Researcher: The starting design is a nanobody against the Gemella UPF0122 protein HMPREF1983_00499.

Target sequence: MEIEKIIQITQLYDFYSELLSEKQKQYLNDYFFYDLSLTEISENYSISKQAVSNNIKRTVAELEQFEEKLNLIKLNNERLFLLNEIKKITDNRDILDYIYQLEKLEN

Starting nanobody: QLQLVESGGGLVQAGGSLRLSCTASGSALHMGWFRQGPGKEREFVAHITWVNGETYYADSVKGRFTISRDNAKNTLYLQMNSLKSEDTAVYYCAALQPSGGRFRFVWGKGTRVTVSS

Modelled complex:
């Protein structure tokens, strides 16, 4: 599995995983993060490989749809970029303190 | 937060070899090497899975580069043989950090490799 895909899924998971069921999280974590094969996952949970594969495909599609509709990753990136630009143009300690607080809230 | 420190970069003649190291401050899932050449986008080089140690390589480095890890030392290696001028780049280590039910990819600051003809 390509590491670029794992990086993409990691971002989606960070923002949207609380919208997933526990089973969706289990299979996705095992497959993308803990590098278990579909066969290993199917054996661990005593279900078919196809059922595991279908669940993972649906979960990935749901994560992508959440970002398409909600744009939380996009907006977070835009806000962090702007906060970083403001840090470059000020040495005002009070302004910098507010920027650091804003950065903490978005994480 | 997990920290990654690369080392082993330097100047080498074409046809030569270098070994890069990446030491992680703690346990990591999925570890890999990326590189960014002058005026180019960062590109995948090699990846090793943490569960079974399967290795993956970009086509441009297959047969010349070997990725490995020492889990006891939390260290990732990249053995680079038969180096070409096209391999000149800053090489970055990346790793997936698990923390409290969350996952984050972490990047090192990079180590520079220059291959002279």
């Amino acid at each position: 599995m390509e590491i670029e895909k794992i990086i993409q899924i990691t971002q989606l998971y960070d923002f949207y995983s609380e919208l997933l069921s526990e089973k969706q999280k289990q299979y996705l974590n095992d497959y993308f993060f803990y590098d278990l094969s579909l066969t290993e996952i199917s054996e661990n949970y005593s279900i078919s490989k196809q059922a595991v594969s279908n669940n993972i495909k649906r979960t990935v599609a749901e994560l992508e749809q959440f970002e398409e509709k909600l744009n939380l990753i996009k907006l977070n990136n835009e806000r962090l970029f702007l906060l970083n630009e403001i840090k470059k143009i000020t040495d005002n300690r009070d302004i910098l303190d507010y920027i650091y607080q804003l950065e903490k809230l978005e994480n | 937060q997990l920290q990654l420190v690369e080392s082993g970069g330097g100047l080498v003649q074409a046809g030569g070899s270098l070994r890069l190291s990446c030491t992680a401050s703690g346990s990591a899932l999925h570890m890999g090497w990326f590189r960014q050449g002058p005026g180019k986008e960062r590109e995948f080089v090699a990846h090793i899975t943490w569960v079974n140690g399967e290795t993956y390589y970009a086509d441009s480095v297959k047969g010349r580069f070997t990725i490995s890890r020492d889990n006891a030392k939390n260290t990732l290696y990249l053995q680079m043989n038969s180096l070409k001028s096209e391999d000149t780049a800053v090489y970055y280590c990346a790793a997936l950090q698990p923390s409290g039910g969350r996952f984050r990819f972490v990047w090192g600051k990079g180590t520079r490799v220059t291959v002279s003809s």

How does it sit on the target?

Modeller: Every structure and change in binding here is a prediction, with nothing measured. Numbering runs sequentially along each chain, without an antibody scheme.

The binder's Phe34, Phe44, His47, Phe105 and Trp107 cover a helical patch formed by the target's Ile3, Ile6, Ile7 and Thr10. Binder Leu29, His30, Leu96 and Phe103 gather around target Phe33. On the polar side, binder Val51 rests against target Asp35, and binder Arg102 forms a salt bridge with target Asp14.

Researcher: Does Thr49→Tyr/Leu96→Asn make this a better binder?

Modeller: No, it is predicted to be far worse, so the start stands. Binder Thr49 only grazes target Asp35, while binder Leu96 lies against target Thr10 and Phe33. The variant has no reliable pose. Losing a hydrophobic contact or adding a bulky ring could be responsible, but this step cannot separate them.

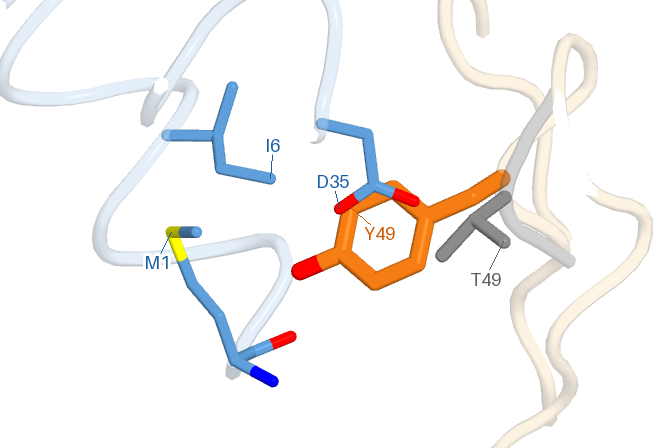
Thr49→Tyr is laid onto the earlier pose, with the old side chain gray, the new one orange, and target Met1, Ile6 and Asp35 blue. Throughout, dashed lines are the polar contacts of just the one model drawn; only those that persist from model to model count as bonds in the text.

Researcher: Relative to the start, would His30→Asn be expected to raise or lower binding?

Modeller: Lower it, and the predicted drop is large. Binder His30 touches target Ile6, Phe33 and Asp35 and hydrogen-bonds to the backbone of Phe32. With asparagine, the binder cannot be placed with confidence, suggesting that this design depends on the ring's contacts. Histidine stays.

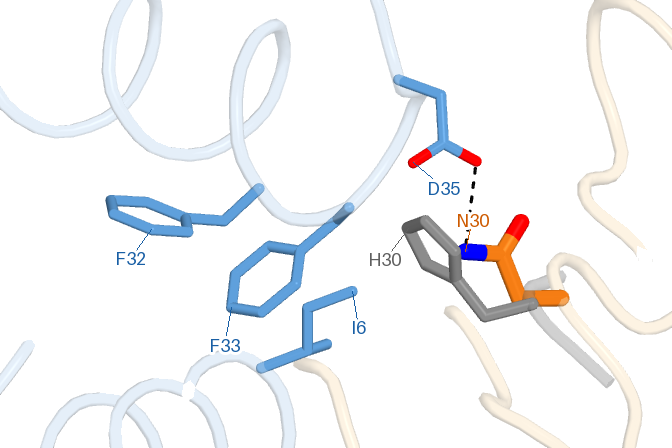
His30→Asn is shown with target Ile6, Phe32, Phe33 and Asp35.

Researcher: Would you expect Asn52→Lys to destabilise the complex?

Modeller: No, the complex is predicted to be stabilised, and Lys52 is carried forward. Binder Asn52 hardly reaches target Asp35. Lysine lies against that residue, hydrogen-bonds to its backbone and forms a salt bridge with target Glu40. A long, positive side chain seems to suit this acidic patch, even though target Asp35 loses its contact with binder Val51 and now has the like charge of binder Glu54 nearby.

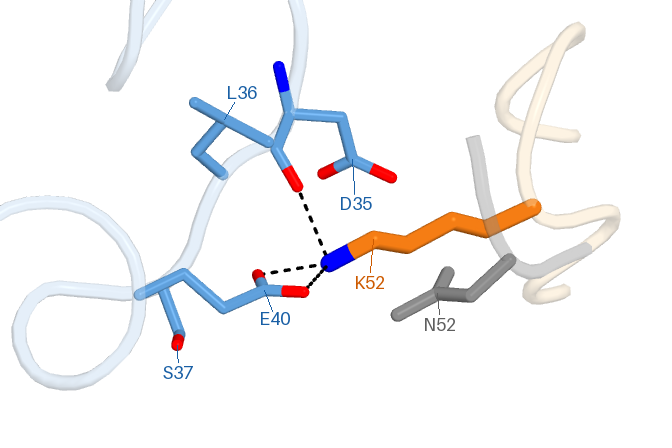
Asn52→Lys is shown with target Asp35, Leu36, Ser37 and Glu40.

Researcher: What is the impact of Pro98→Glu on binding strength?

Modeller: Predicted binding strength increases, making this the best design so far. Both proline and glutamate only brush target Tyr34, so the contacts do not explain the gain.

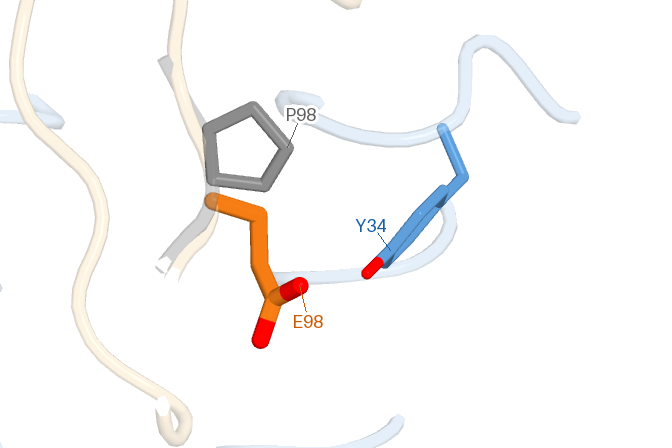
Pro98→Glu is shown beside target Tyr34.

Researcher: Give me a call on Lys52→Arg: keep, cut, or indifferent?

Modeller: Indifferent; predicted binding is about flat, so Lys52 stays. Arginine preserves the salt bridge to target Glu40, and both it and binder Val51 make contacts with target Asp35, without a clear benefit. The shared positive charge may be what matters.

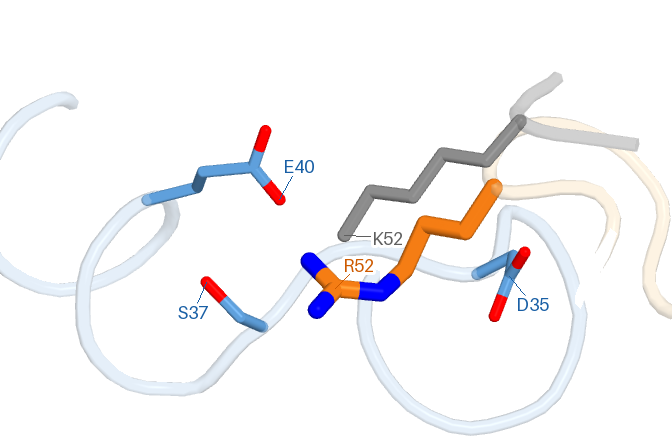
Lys52→Arg is shown with target Asp35, Ser37 and Glu40.

Researcher: Is Phe103→His affinity-enhancing, affinity-reducing, or neutral?

Modeller: Strongly affinity-reducing in the prediction, so it is dropped. Binder Phe103 nestles among target Tyr13, Asn29, Phe33 and Tyr34. Histidine retains only target Phe33, which also loses touch with binder Leu29. The smaller, more polar ring probably fits this aromatic site poorly.

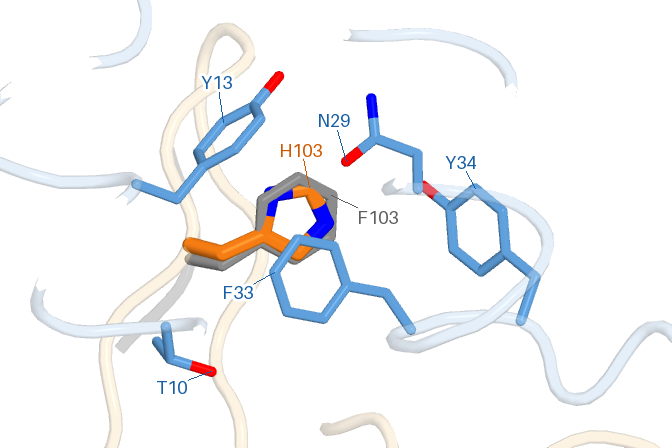
Phe103→His is shown with target Thr10, Tyr13, Asn29, Phe33 and Tyr34.

Researcher: With Lys52 and Glu98 now in the binder, does His30→Asn make it better?

Modeller: No, it is predicted to be about the same, and His30 stays. The ring's packing and its bond to the target Phe32 backbone give way to a hydrogen bond with target Asp35. This mutation is very costly in the starting design, so the intervening changes may make the binder less reliant on histidine.

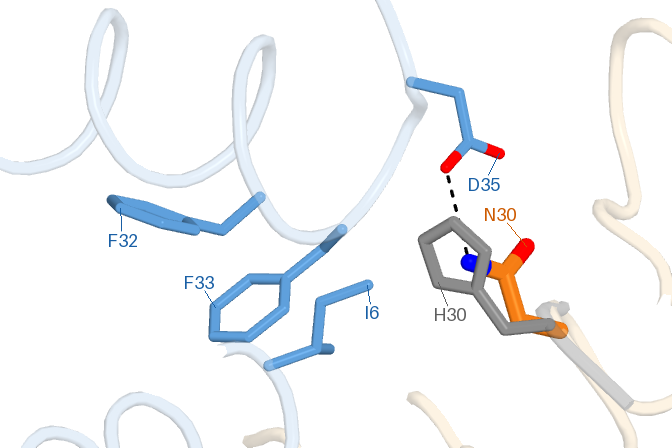
His30→Asn appears beside target Ile6, Phe32, Phe33 and Asp35.

Researcher: Against the best design so far, would His47→Tyr/Glu54→Asn raise or lower binding?

Modeller: Raise it, by the prediction, and both mutations are carried forward. Binder Tyr47 keeps histidine's contact with target Ile3, reaches Ile6 and hydrogen-bonds to the backbone of Met1. Binder Asn54 replaces a likely repulsion from target Asp35 with a hydrogen bond. Binder Arg104 also settles against target Asp14. Either mutation could help, and neither can be credited alone.

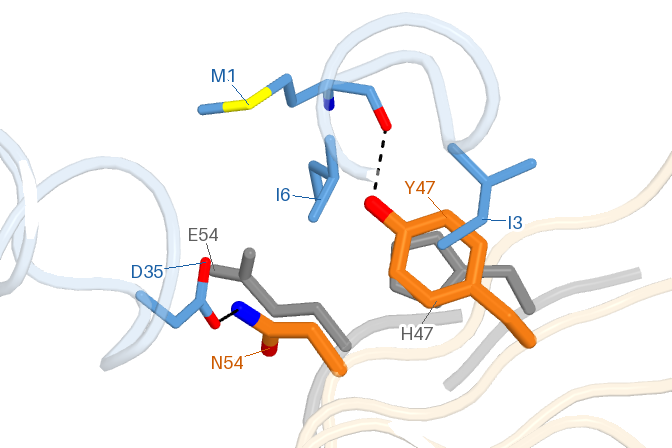
His47→Tyr/Glu54→Asn is shown with target Met1, Ile3, Ile6 and Asp35.

Researcher: Would you expect Glu98→Arg/Phe103→Glu to destabilise the complex?

Modeller: Yes, severe destabilisation is predicted, and neither is kept. No dependable pose emerges. Binder Glu98 has little contact to lose, whereas replacing binder Phe103 puts a charge where a ring meets the target's aromatic residues. That is a plausible cause, though the two effects are not separated.

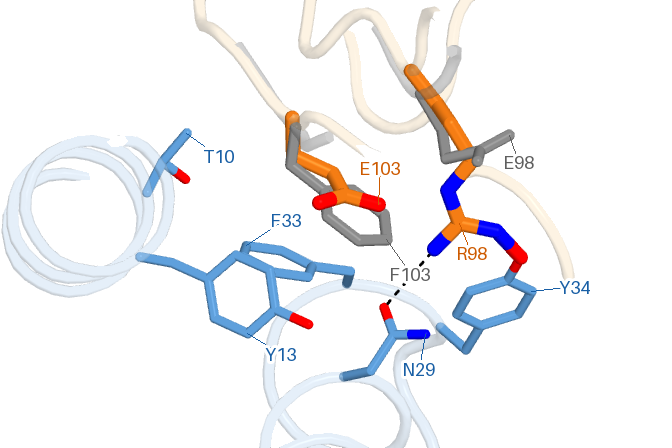
Glu98→Arg/Phe103→Glu is shown with target Thr10, Tyr13, Asn29, Phe33 and Tyr34.

Researcher: What does Arg102→Lys do to binding strength?

Modeller: Computed binding strength decreases, so Arg102 stays. Its salt bridge with target Asp14 becomes a hydrogen bond to that residue's backbone, and binder Arg104 stops packing there. Charge alone seems insufficient; arginine's reach and broad charged tip may engage the carboxylate better.

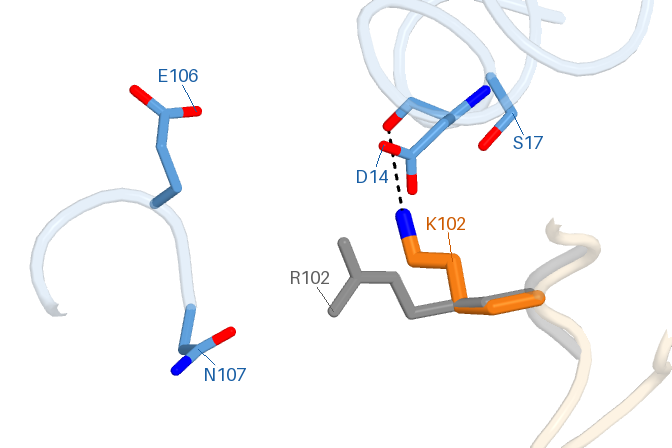
Arg102→Lys is shown with target Asp14, Ser17, Glu106 and Asn107.

Researcher: Keep, cut, or indifferent on His30→Asn/Phe105→Leu?

Modeller: Cut; predicted binding worsens greatly. Binder Asn30 keeps a bond to the target Phe33 backbone but loses Ile6 and Phe32. Binder Leu105 holds target Ile7 and Thr10 but gives up Ile3 and Ile6, and binder Phe34 also loses target Ile3. Thinner coverage of the helix may explain the result, but this step cannot assign it to one mutation.

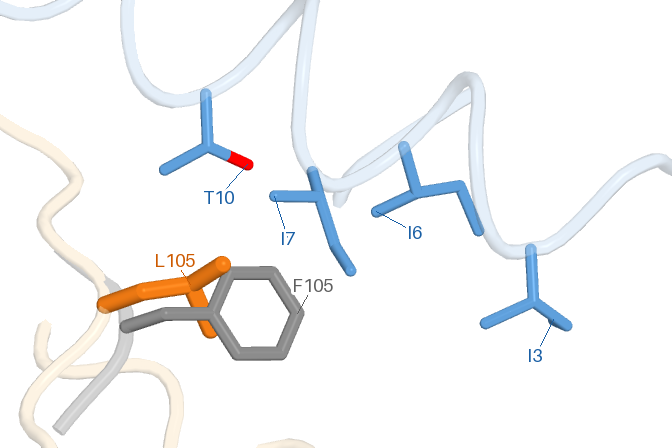
Phe105→Leu is shown with target Ile3, Ile6, Ile7 and Thr10.

Researcher: How would you classify the effect of Phe103→Ala on affinity?

Modeller: Affinity-reducing, as modelled, so Phe103 stays. Alanine still touches target Tyr13 and Phe33 but loses Asn29 and Tyr34. Its backbone bonds to target Asp14, binder Glu98 engages target Phe33 and Tyr34, and binder Gly101 bonds to target Ser17. These adjustments may be why the loss is milder than with histidine.

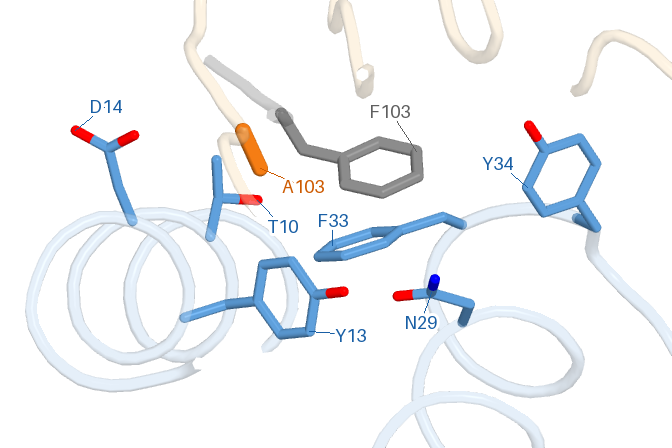
Phe103→Ala is shown with target Thr10, Tyr13, Asp14, Asn29, Phe33 and Tyr34.

Researcher: Does Gly101→Lys/Phe103→Tyr make a better binder?

Modeller: No, predicted binding is much the same, and the pair is not adopted. Binder position 101 only skims target Tyr13 either way. Binder Tyr103 preserves phenylalanine's packing and adds a hydrogen bond to target Tyr34, while binder Trp50 and Arg104 lose some packing. A ring of similar shape appears acceptable, at least in this pairing.

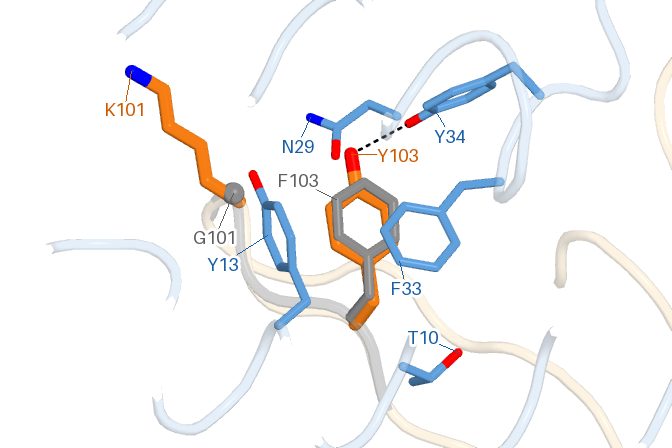
Gly101→Lys/Phe103→Tyr is shown with target Thr10, Tyr13, Asn29, Phe33 and Tyr34.

Researcher: Would Phe105→Leu alone be expected to raise or lower binding?

Modeller: Lower it sharply, according to the prediction, so Phe105 stays. Its ring spans target Ile3, Ile6, Ile7 and Thr10, whereas leucine reaches only Ile7. Binder His30 also loses target Ile6. Leucine is hydrophobic but apparently too small for this surface, which could also account for the loss when it is paired with His30→Asn.

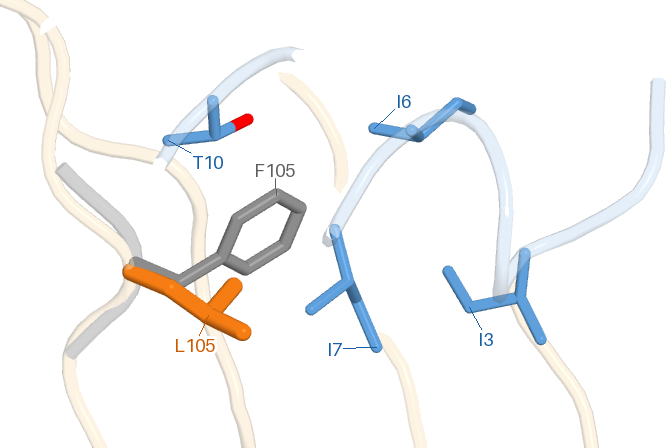
Phe105→Leu appears beside target Ile3, Ile6, Ile7 and Thr10.

Researcher: Would you expect Phe103→Trp to destabilise the complex?

Modeller: Yes, the modelled complex is much less stable, and the mutation is dropped. Tryptophan still meets target Tyr13, Phe33 and Tyr34, trading packing on Asn29 for a hydrogen bond. Elsewhere, hydrogen bonds from binder Lys52 to target Asp35 and from binder Arg104 to target Asn107 disappear. The larger ring may shift the binder, though the contacts only partly explain so large a loss.

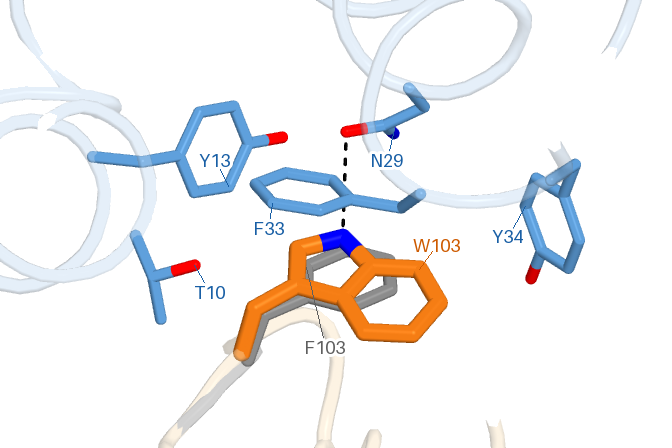
Phe103→Trp is shown with target Thr10, Tyr13, Asn29, Phe33 and Tyr34.

Researcher: What is the impact of Arg104→His on binding strength?

Modeller: It is predicted to decrease, so Arg104 stays. Arginine lies against target Asp14, forms a salt bridge with it and hydrogen-bonds to target Asn107. Histidine merely grazes target Thr10, probably because it is shorter and mostly uncharged.

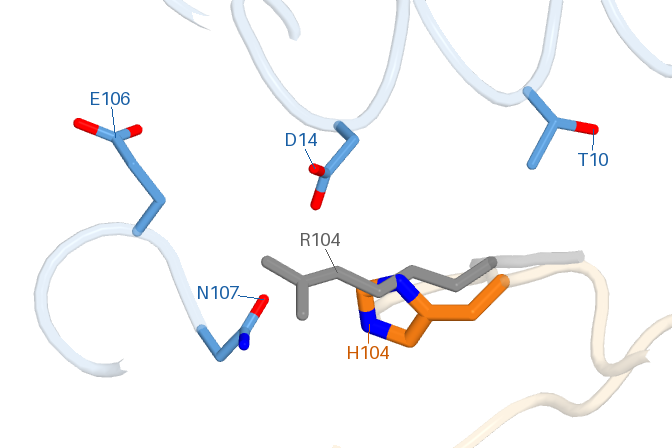
Arg104→His is shown with target Thr10, Asp14, Glu106 and Asn107.

Researcher: Give me a call on Trp50→Gly: keep, cut, or indifferent?

Modeller: Keep; predicted binding improves. Tryptophan's contact with target Tyr34 goes, but the backbones of binder Gly50 and Val51 now hydrogen-bond to target Asp35, and Val51 also rests against it. Less bulk and more flexibility may let this binder loop settle closer to the target's loop.

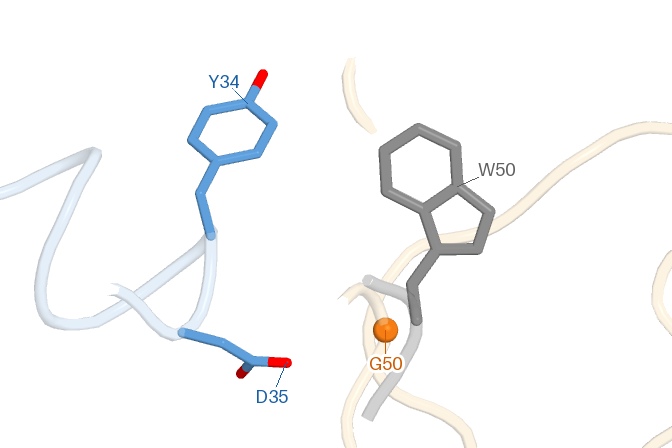
Trp50→Gly is shown with target Tyr34 and Asp35.

Researcher: Is Val51→Ile affinity-enhancing, affinity-reducing, or neutral?

Modeller: Roughly neutral in the prediction, so Val51 stays. Both side chains lie against target Tyr34 and Asp35, although the isoleucine variant lacks valine's backbone hydrogen bond to Asp35. The extra carbon brings no evident advantage.

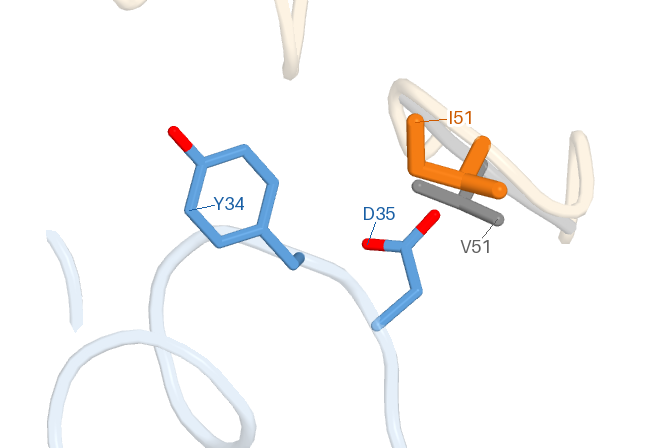
Val51→Ile is shown with target Tyr34 and Asp35.

Researcher: Which design is best overall?

Modeller: The one carrying His47→Tyr/Trp50→Gly/Asn52→Lys/Glu54→Asn/Pro98→Glu. It is predicted to bind far better than the start, with a confidently modelled interface.

Final sequence: QLQLVESGGGLVQAGGSLRLSCTASGSALHMGWFRQGPGKEREFVAYITGVKGNTYYADSVKGRFTISRDNAKNTLYLQMNSLKSEDTAVYYCAALQESGGRFRFVWGKGTRVTVSS

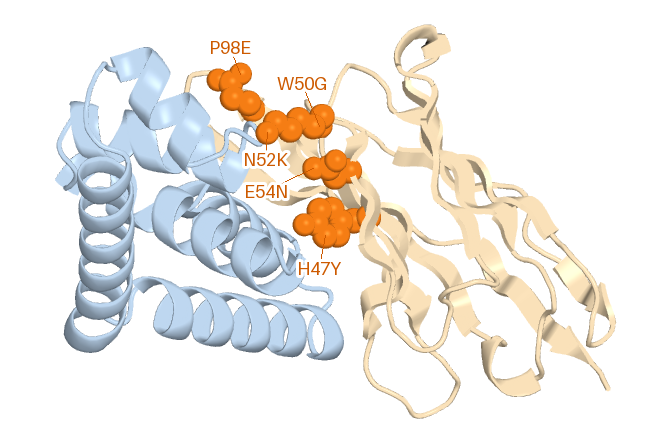
The whole final complex has the target in pale blue and the binder in pale orange, with side chains that differ from the start as orange spheres.

Researcher: What does this target want from a binder?

Modeller: The predictions favor well-fitted aromatic rings flanked by positive charges. Binder Phe105 covers the target's isoleucine-rich helix alongside binder Phe34, Phe44, Tyr47 and Trp107. Binder Phe103 fits among target Tyr13, Phe33 and Tyr34, with tyrosine tolerated in the pairing tried. Binder Leu96 and His30 are sensible to retain, although the former is never changed alone and the need for the latter varies with the design.

Around target Asp14, they favor arginine at binder positions 102 and 104. Around target Asp35 and Glu40, they favor a binder loop with lysine or arginine at 52, glycine at 50, and valine or isoleucine at 51. Binder Tyr47 and Asn54 are supported as a pair, and binder Glu98 is favored for unclear reasons.

In the binder, the predictions argue against shrinking Phe105 to leucine, replacing Phe103 with histidine, alanine, tryptophan or probably glutamate, shortening the arginines at 102 and 104, and keeping a bulky tryptophan at 50.